Minibinder designs against a DjlA domain protein

The target was the co-chaperone DjlA N-terminal domain-containing protein from Methyloceanibacter.

Target sequence: MANRAHFRTIGRAETQEEEPAVSDEISKCDVILRAMVAMAGADGHLDSREVSLIQEIYEDCTGKALAADAVARAAQENTEAEFRDSLVAITPSLDHITKDEILCAAYRVLLADNRVAGEERKELHDMAKALKVSEIHLSALLEELAATLHQ

Starting binder sequence: NEIEEAFRDFIEVVKELIRKQIRKLERLIEKFKKANPDIPDYENEEFKEALEGLISALLFLFKIAYNRFLRRLRKILRRLRQ

Here is the predicted structure of the unmutated complex.
């Protein structure tokens, strides 16, 4: 049955704030956070540069600050394999812009590590595969992102 | 001053993003004319889809550049208050 369970939520967001709160569904920003911590945890340690960047990207997405200990907890709770499996499940519901956002956030974290091993690049490509993003599209996307970040 | 430099740097990024998108659009038009010489581009669904993808990518990259500019601006303004 259709119901009015969300009617108060709709009313709150309707007129009061130009930057509405994160929706009551699984947020794209939470998927992006999981992607970033999965990438950062690949070498077994979060350095301060990675934590700072993850906080920055999450804040840009949500408008809300993310504490450093929340990043650490997310990294402990989110294995790369579990995240990849969850991506396969939700990929049909994601539009192509959201997929690009996920991959770009993961790549930005990968670049911050400076100790990039082959496994970390493989993890990014596995993430793209789970998202049904072609290798050609991924390469083009990352090249444009790198150019944007370096100017 | 620092604010002007931050803004100028942001504008240069945006200009380059636009130049790249124009080149990509030109290549897209050329590709579709070669593959579909008898169909006008504005009636070709594959062309329209590709164009939408190109515009969406531009807007996404612009958002990244804009957010980096805002963060740089916030840092400058914090220092000036001290």
């Amino acid at each position: 049955m259709a119901n009015r369970a969300h009617f108060r939520t709709i009313g709150r967001a309707e007129t009061q704030e130009e930057e509405p709160a994160v929706s009551d569904e699984i947020s794209k920003c939470d998927v992006i956070l999981r992607a970033m911590v999965a990438m950062a945890g690949a070498d077994g340690h979060l350095d301060s540069r990675e934590v700072s960047l993850i906080q920055e990207i999450y804040e840009d997405c949500t408008g809300k600050a993310l504490a450093a200990d929340a990043v650490a907890r997310a990294a402990q709770e989110n294995t790369e394999a579990e995240f990849r499996d969850s991506l396969v499940a939700i990929t049909p519901s994601l539009d192509h812009i959201t997929k690009d956002e996920i991959l770009c956030a993961a790549y930005r974290v990968l670049l911050a590590d400076n100790r990039v091993a082959g496994e970390e690049r493989k993890e990014l490509h596995d993430m793209a595969k789970a998202l049904k993003v072609s290798e050609i599209h991924l390469s083009a996307l990352l090249e444009e992102l790198a150019a944007t970040l370096h100017q | 001053n620092e604010i002007e430099e931050a803004f100028r740097d942001f504008i240069e990024v945006v200009k380059e993003l636009i130049r790249k998108q124009i080149r990509k659009l030109e290549r897209l038009i050329e590709k579709f004319k070669k593959a579909n010489p008898d169909i006008p581009d504005y009636e070709n669904e594959e062309f329209k889809e590709a164009l939408e993808g190109l515009i969406s990518a531009l807007l996404f990259l612009f958002k990244i550049a804009y957010n980096r500019f805002l963060r740089r601006l916030r840092k400058i303004l914090r220092r000036l208050r001290q």

Every structure here, and every gain, loss or neutral effect, was a computational estimate rather than a measurement.

Valine in place of Ala65, in the binder's second helix, was predicted to reduce affinity relative to the parent, meaning the best design so far, here the starting sequence. Ala65 had made no steady target contact, and the variant had no reliable pose on the target. Branched valine may have suited the helix less well, but the contacts offered no explanation.

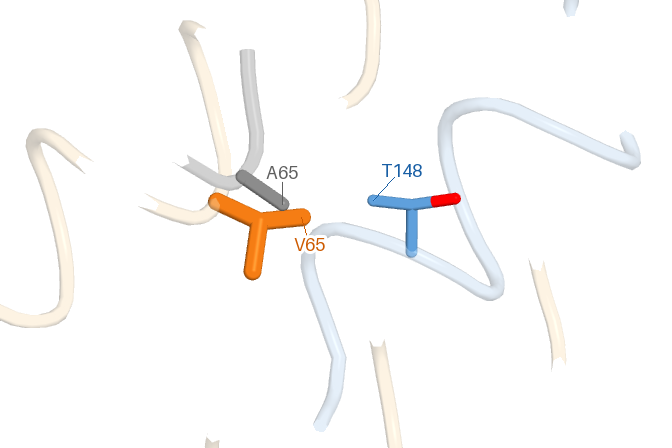
Valine (orange) in place of binder Ala65 (gray), with target Thr148 (blue). Here and below, any dashes link polar atoms that lie close in one sampled model; only those that persist from model to model count as bonds in the text.

Asparagine in place of Arg71, also in the second helix, was judged worse than the parent in predicted binding. Arg71 had rested against target Glu56 and formed salt bridges with both Glu56 and Asp60. The variant could not be placed with confidence, probably because a short, neutral amide could not replace that pairing with an acidic patch.

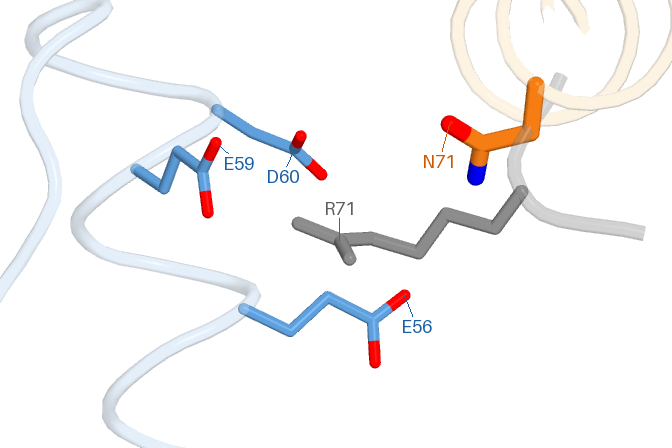
Asparagine in place of binder Arg71, with target Glu56, Glu59 and Asp60.

The computed outcome of tyrosine in place of Lys20, in the binder's first helix, was a loss of binding. The lysine had no lasting partner on the target, and the tyrosine design had no dependable pose, so the cause remained unclear.

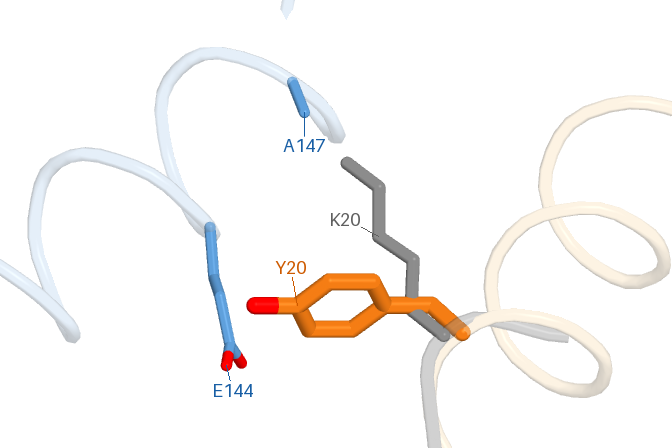
Tyrosine in place of binder Lys20, overlaid on the parent's pose, with target Glu144 and Ala147.

Against the parent, serine in place of Gly53 in the second helix came out worse in modelled binding. Gly53 had not touched the target consistently, and the variant's placement was uncertain. There may have been little room for a side chain, although no contact showed this.

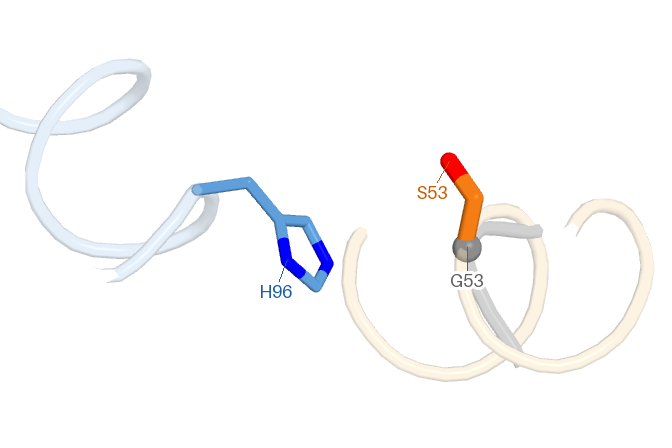
Serine in place of binder Gly53, overlaid on the parent's pose, with target His96.

Next came valine in place of Asn67 in the second helix. It was predicted to hurt binding. Asn67 had lain against target Asp60, and with valine no convincing complex emerged. A polar amide plausibly made a better neighbour for the carboxylate than a hydrocarbon did.

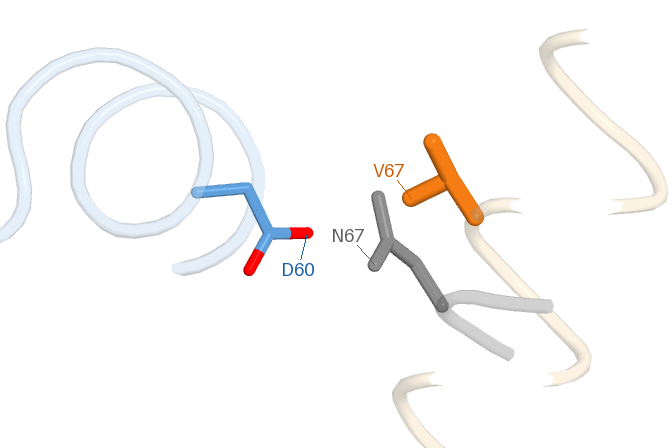
Valine in place of binder Asn67, with target Asp60.

Leucine in place of Ser56, in the same helix, was an affinity-reducing mutation in the modelled complex. Ser56 had only grazed target His96, and the leucine design found no well-defined pose, perhaps because the larger side chain crowded the interface. The starting sequence remained the parent.

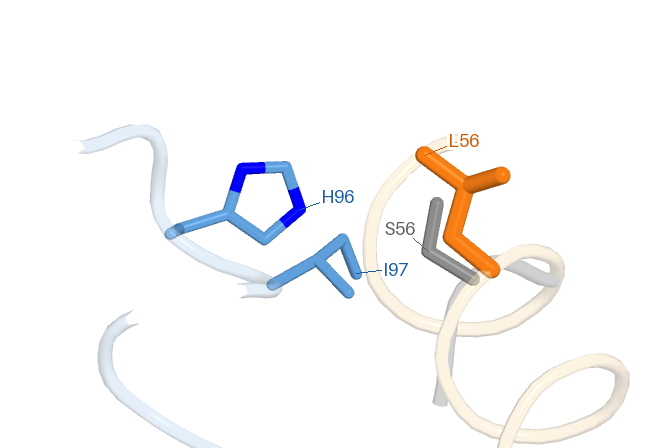
Leucine in place of binder Ser56, overlaid on the parent's pose, with target His96 and Ile97.

Arginine in place of Lys20 in the first helix was judged better than the parent in predicted binding. Where lysine had lacked a steady partner, arginine lay against target Glu144 and formed a salt bridge with it. The binder also shifted, bringing its Val13 against target Thr148. Since lysine carries the same charge and tyrosine had fared worse, the gain probably came from the reach and hydrogen bonding of arginine's guanidinium group. This design became the parent.

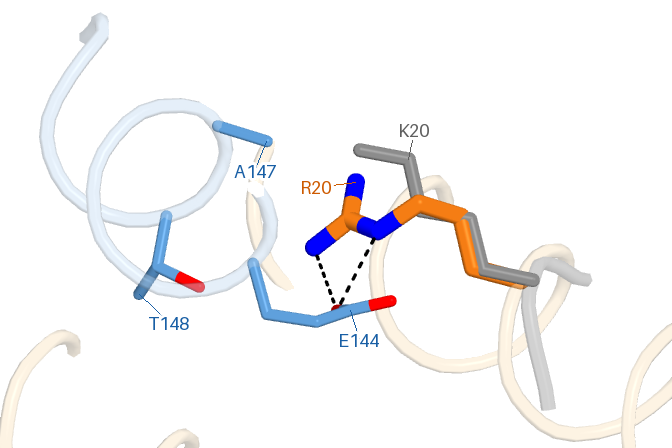
Arginine in place of binder Lys20, with target Glu144, Ala147 and Thr148.

The predicted outcome of isoleucine in place of Phe60, in the second helix, was an improvement in binding. In the parent, Phe60 had contacted target Glu101 and Cys104. Isoleucine kept both and added Ile97 and Asp100, suggesting that a compact aliphatic group fitted this surface better than a flat ring.

The pose moved again. Hydrogen bonds formed from binder Arg20 to target Thr148 and from binder Glu49 to target Ser134, and binder Glu46 met target Ile136. In exchange, binder Val13, Arg20 and Ser56 lost their packing against target Thr148, Glu144 and Ile97, respectively. Ile60 was carried forward with Arg20.

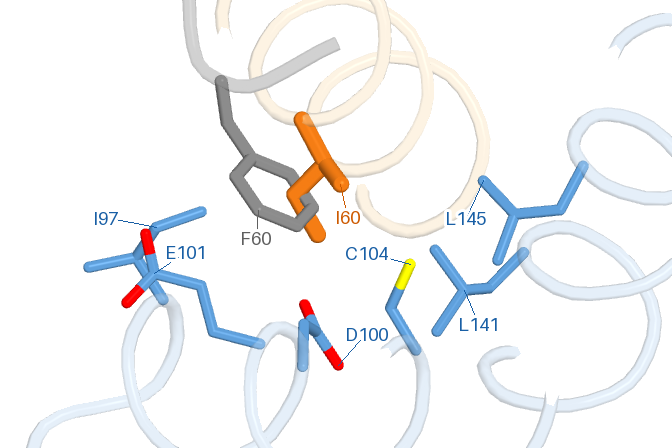
Isoleucine in place of binder Phe60, with target Ile97, Asp100, Glu101, Cys104, Leu141 and Leu145.

Against this parent, tryptophan in place of Glu52 in the second helix came out about equal in computed binding. Both side chains only brushed target His137, so the large ring added no real packing. The mutation was not kept.

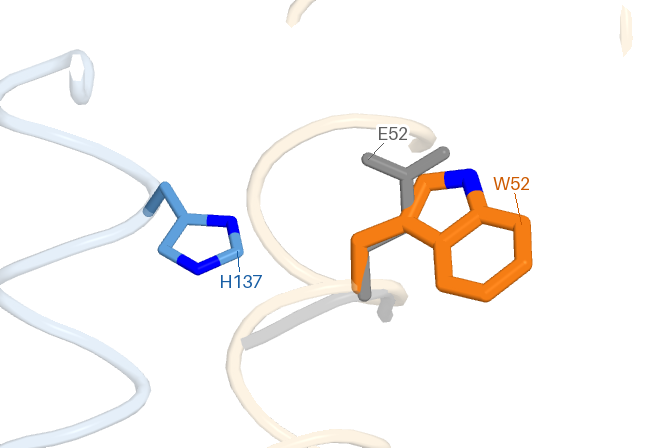
Tryptophan in place of binder Glu52, with target His137.

The next design had isoleucine in place of Glu46, early in the second helix. It was predicted to weaken binding. Either residue sat against target Ile136, so the contacts did not account for the loss. Giving a hydrophobic target residue a hydrophobic partner was not enough here.

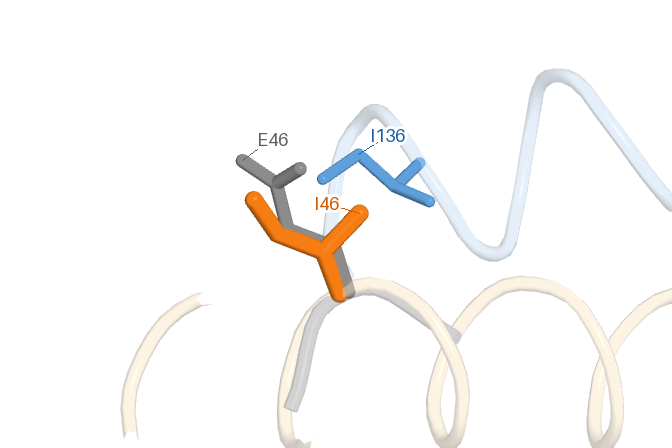
Isoleucine in place of binder Glu46, with target Ile136.

Asparagine in place of binder Glu52 was roughly affinity-neutral in the modelled complex. Like glutamate and tryptophan, it made only glancing contact with target His137. Similar results for acidic, aromatic and neutral polar side chains suggested that this position contributed little, and the parent kept Glu52.

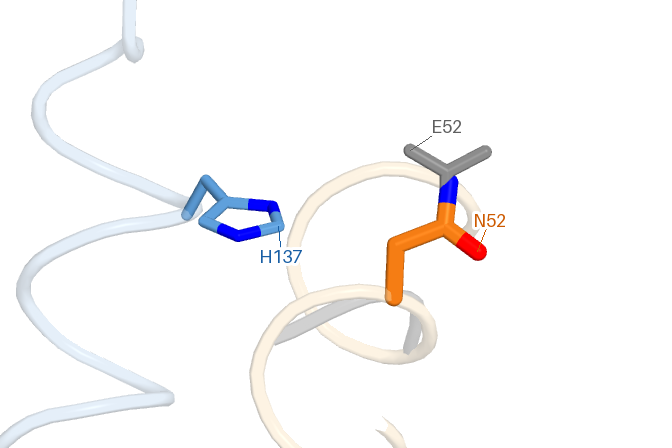
Asparagine in place of binder Glu52, with target His137.

With tyrosine in place of binder Ser56, predicted binding was judged worse than the parent's. Ser56 now rested against target Asp100 and hydrogen-bonded to it. Tyrosine spread across target His96, Ile97, Asp100 and His137 but lacked that bond. Leucine had also lost in an earlier pose without the bond, so bulk was the likelier common problem.

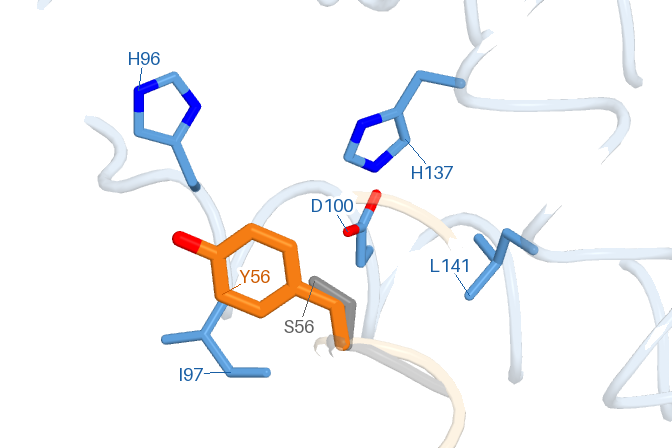
Tyrosine in place of binder Ser56, with target His96, Ile97, Asp100, His137 and Leu141.

The outcome of phenylalanine in place of binder Glu46 was a predicted loss of binding. The contact with target Ile136 persisted, and binder Leu54 gained one with target Ala140, which left the loss unexplained. As both hydrophobic replacements had fared worse, the glutamate's charge or polarity may have mattered.

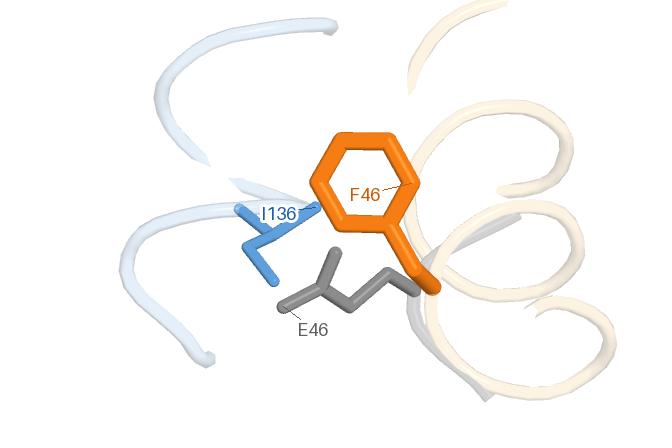
Phenylalanine in place of binder Glu46, with target Ile136.

Compared with the parent, glycine in place of Lys24 in the first helix came out better in modelled binding. Lys24 had formed a salt bridge with target Glu143 in the parent, whereas glycine scarcely reached target Glu144. Binder Arg20, however, gained a hydrogen bond to the backbone of target Ala147. Glycine usually destabilises a helix, but removing a long side chain one turn away may have let Arg20 settle more favourably. This design became the parent.

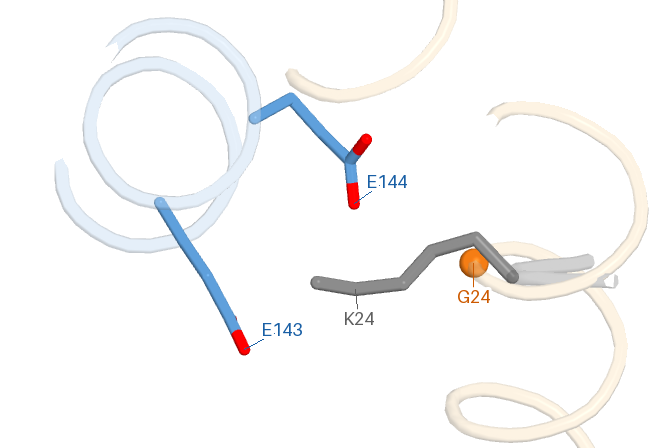
Glycine in place of binder Lys24, with target Glu143 and Glu144.

Then came tyrosine in place of Leu58 in the second helix. It was predicted to help binding. Leucine had made no steady target contact, while tyrosine lay against target Glu144 and hydrogen-bonded to it. The ring probably spanned the gap and presented its hydroxyl to the carboxylate, which leucine could not do. The mutation was carried forward.

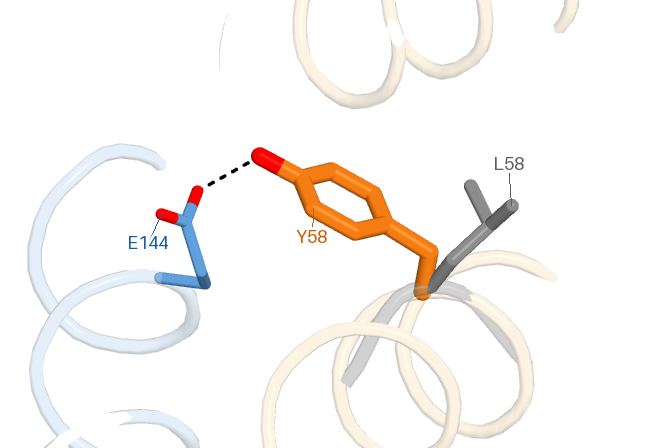
Tyrosine in place of binder Leu58, with target Glu144.

Arginine in place of Lys63, in the second helix, was computed to be about neutral for affinity. The lysine's salt bridge with target Glu101 gave way to a faint contact, and binder Ile60 lost its packing against target Ile97. It was unclear why these losses cost so little. Lys63 was retained.

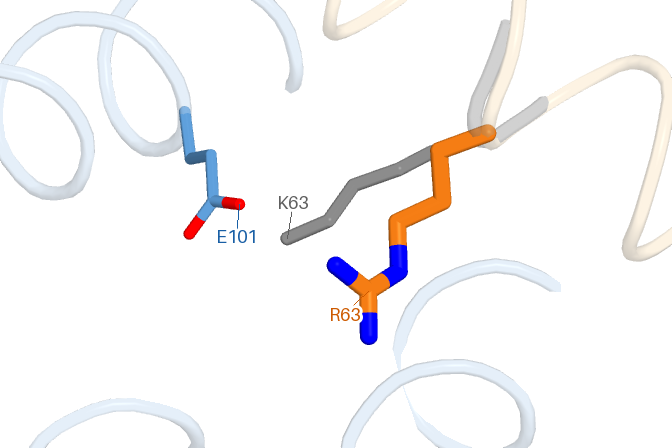
Arginine in place of binder Lys63, with target Glu101.

Valine in place of Glu49, in the same helix, was judged about equivalent to the parent in predicted binding. Glu49 had hydrogen-bonded to Ser134 in a target loop and leaned on target Ile136. Valine lost the bond, kept Ile136 and added target His137, so extra packing may have offset the missing polar contact. The parent was unchanged.

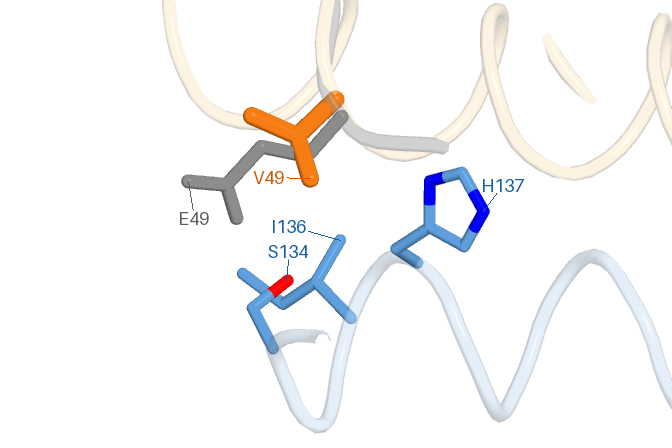
Valine in place of binder Glu49, with target Ser134, Ile136 and His137.

The best design overall carried arginine in place of Lys20, glycine in place of Lys24, tyrosine in place of Leu58 and isoleucine in place of Phe60. Its predicted binding was far better than that of the starting sequence, and its interface was modelled with confidence.

Final binder sequence: NEIEEAFRDFIEVVKELIRRQIRGLERLIEKFKKANPDIPDYENEEFKEALEGLISAYLILFKIAYNRFLRRLRKILRRLRQ

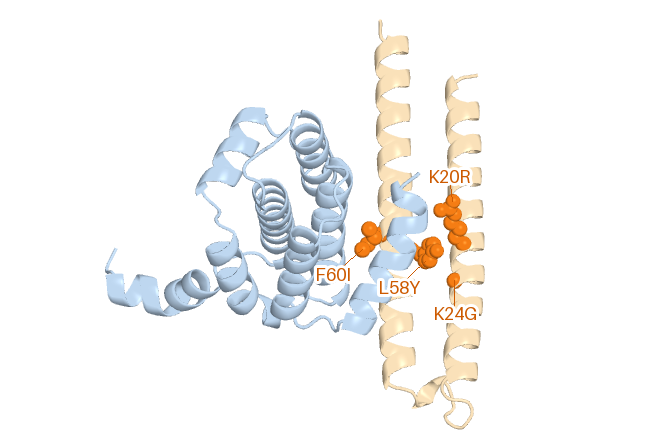
The final complex, with the target in pale blue, the binder in pale orange and the side chains that differ from the start as orange spheres.

The predictions favoured a binder whose second helix laid aliphatic side chains across the target's helices. Binder Ile60, preferred over phenylalanine, met target Ile97, Asp100, Glu101 and Cys104. Binder Ala57, Leu59 and Leu61, which were not varied, together covered target Ile97 and a helical face running from Leu141 to Leu149.

Around that centre, the predictions favoured polar partners. Binder position 58 did better with a tyrosine reaching target Glu144, and position 56 with a small serine bonding to target Asp100. Binder Asn67 and Arg71 suited the target's acidic Glu56 and Asp60 patch. On the first helix, the preferred arrangement was Arg20 bonding to target Ala147 and Thr148, with glycine nearby at position 24.

The binder mutations to avoid, on these predictions, were bulky residues at 56, hydrophobic ones at 46, tyrosine at 20, serine at 53, valine at 65 or 67, and a short neutral residue at 71. Positions 49, 52 and 63 tolerated the replacements tried but gained nothing from them.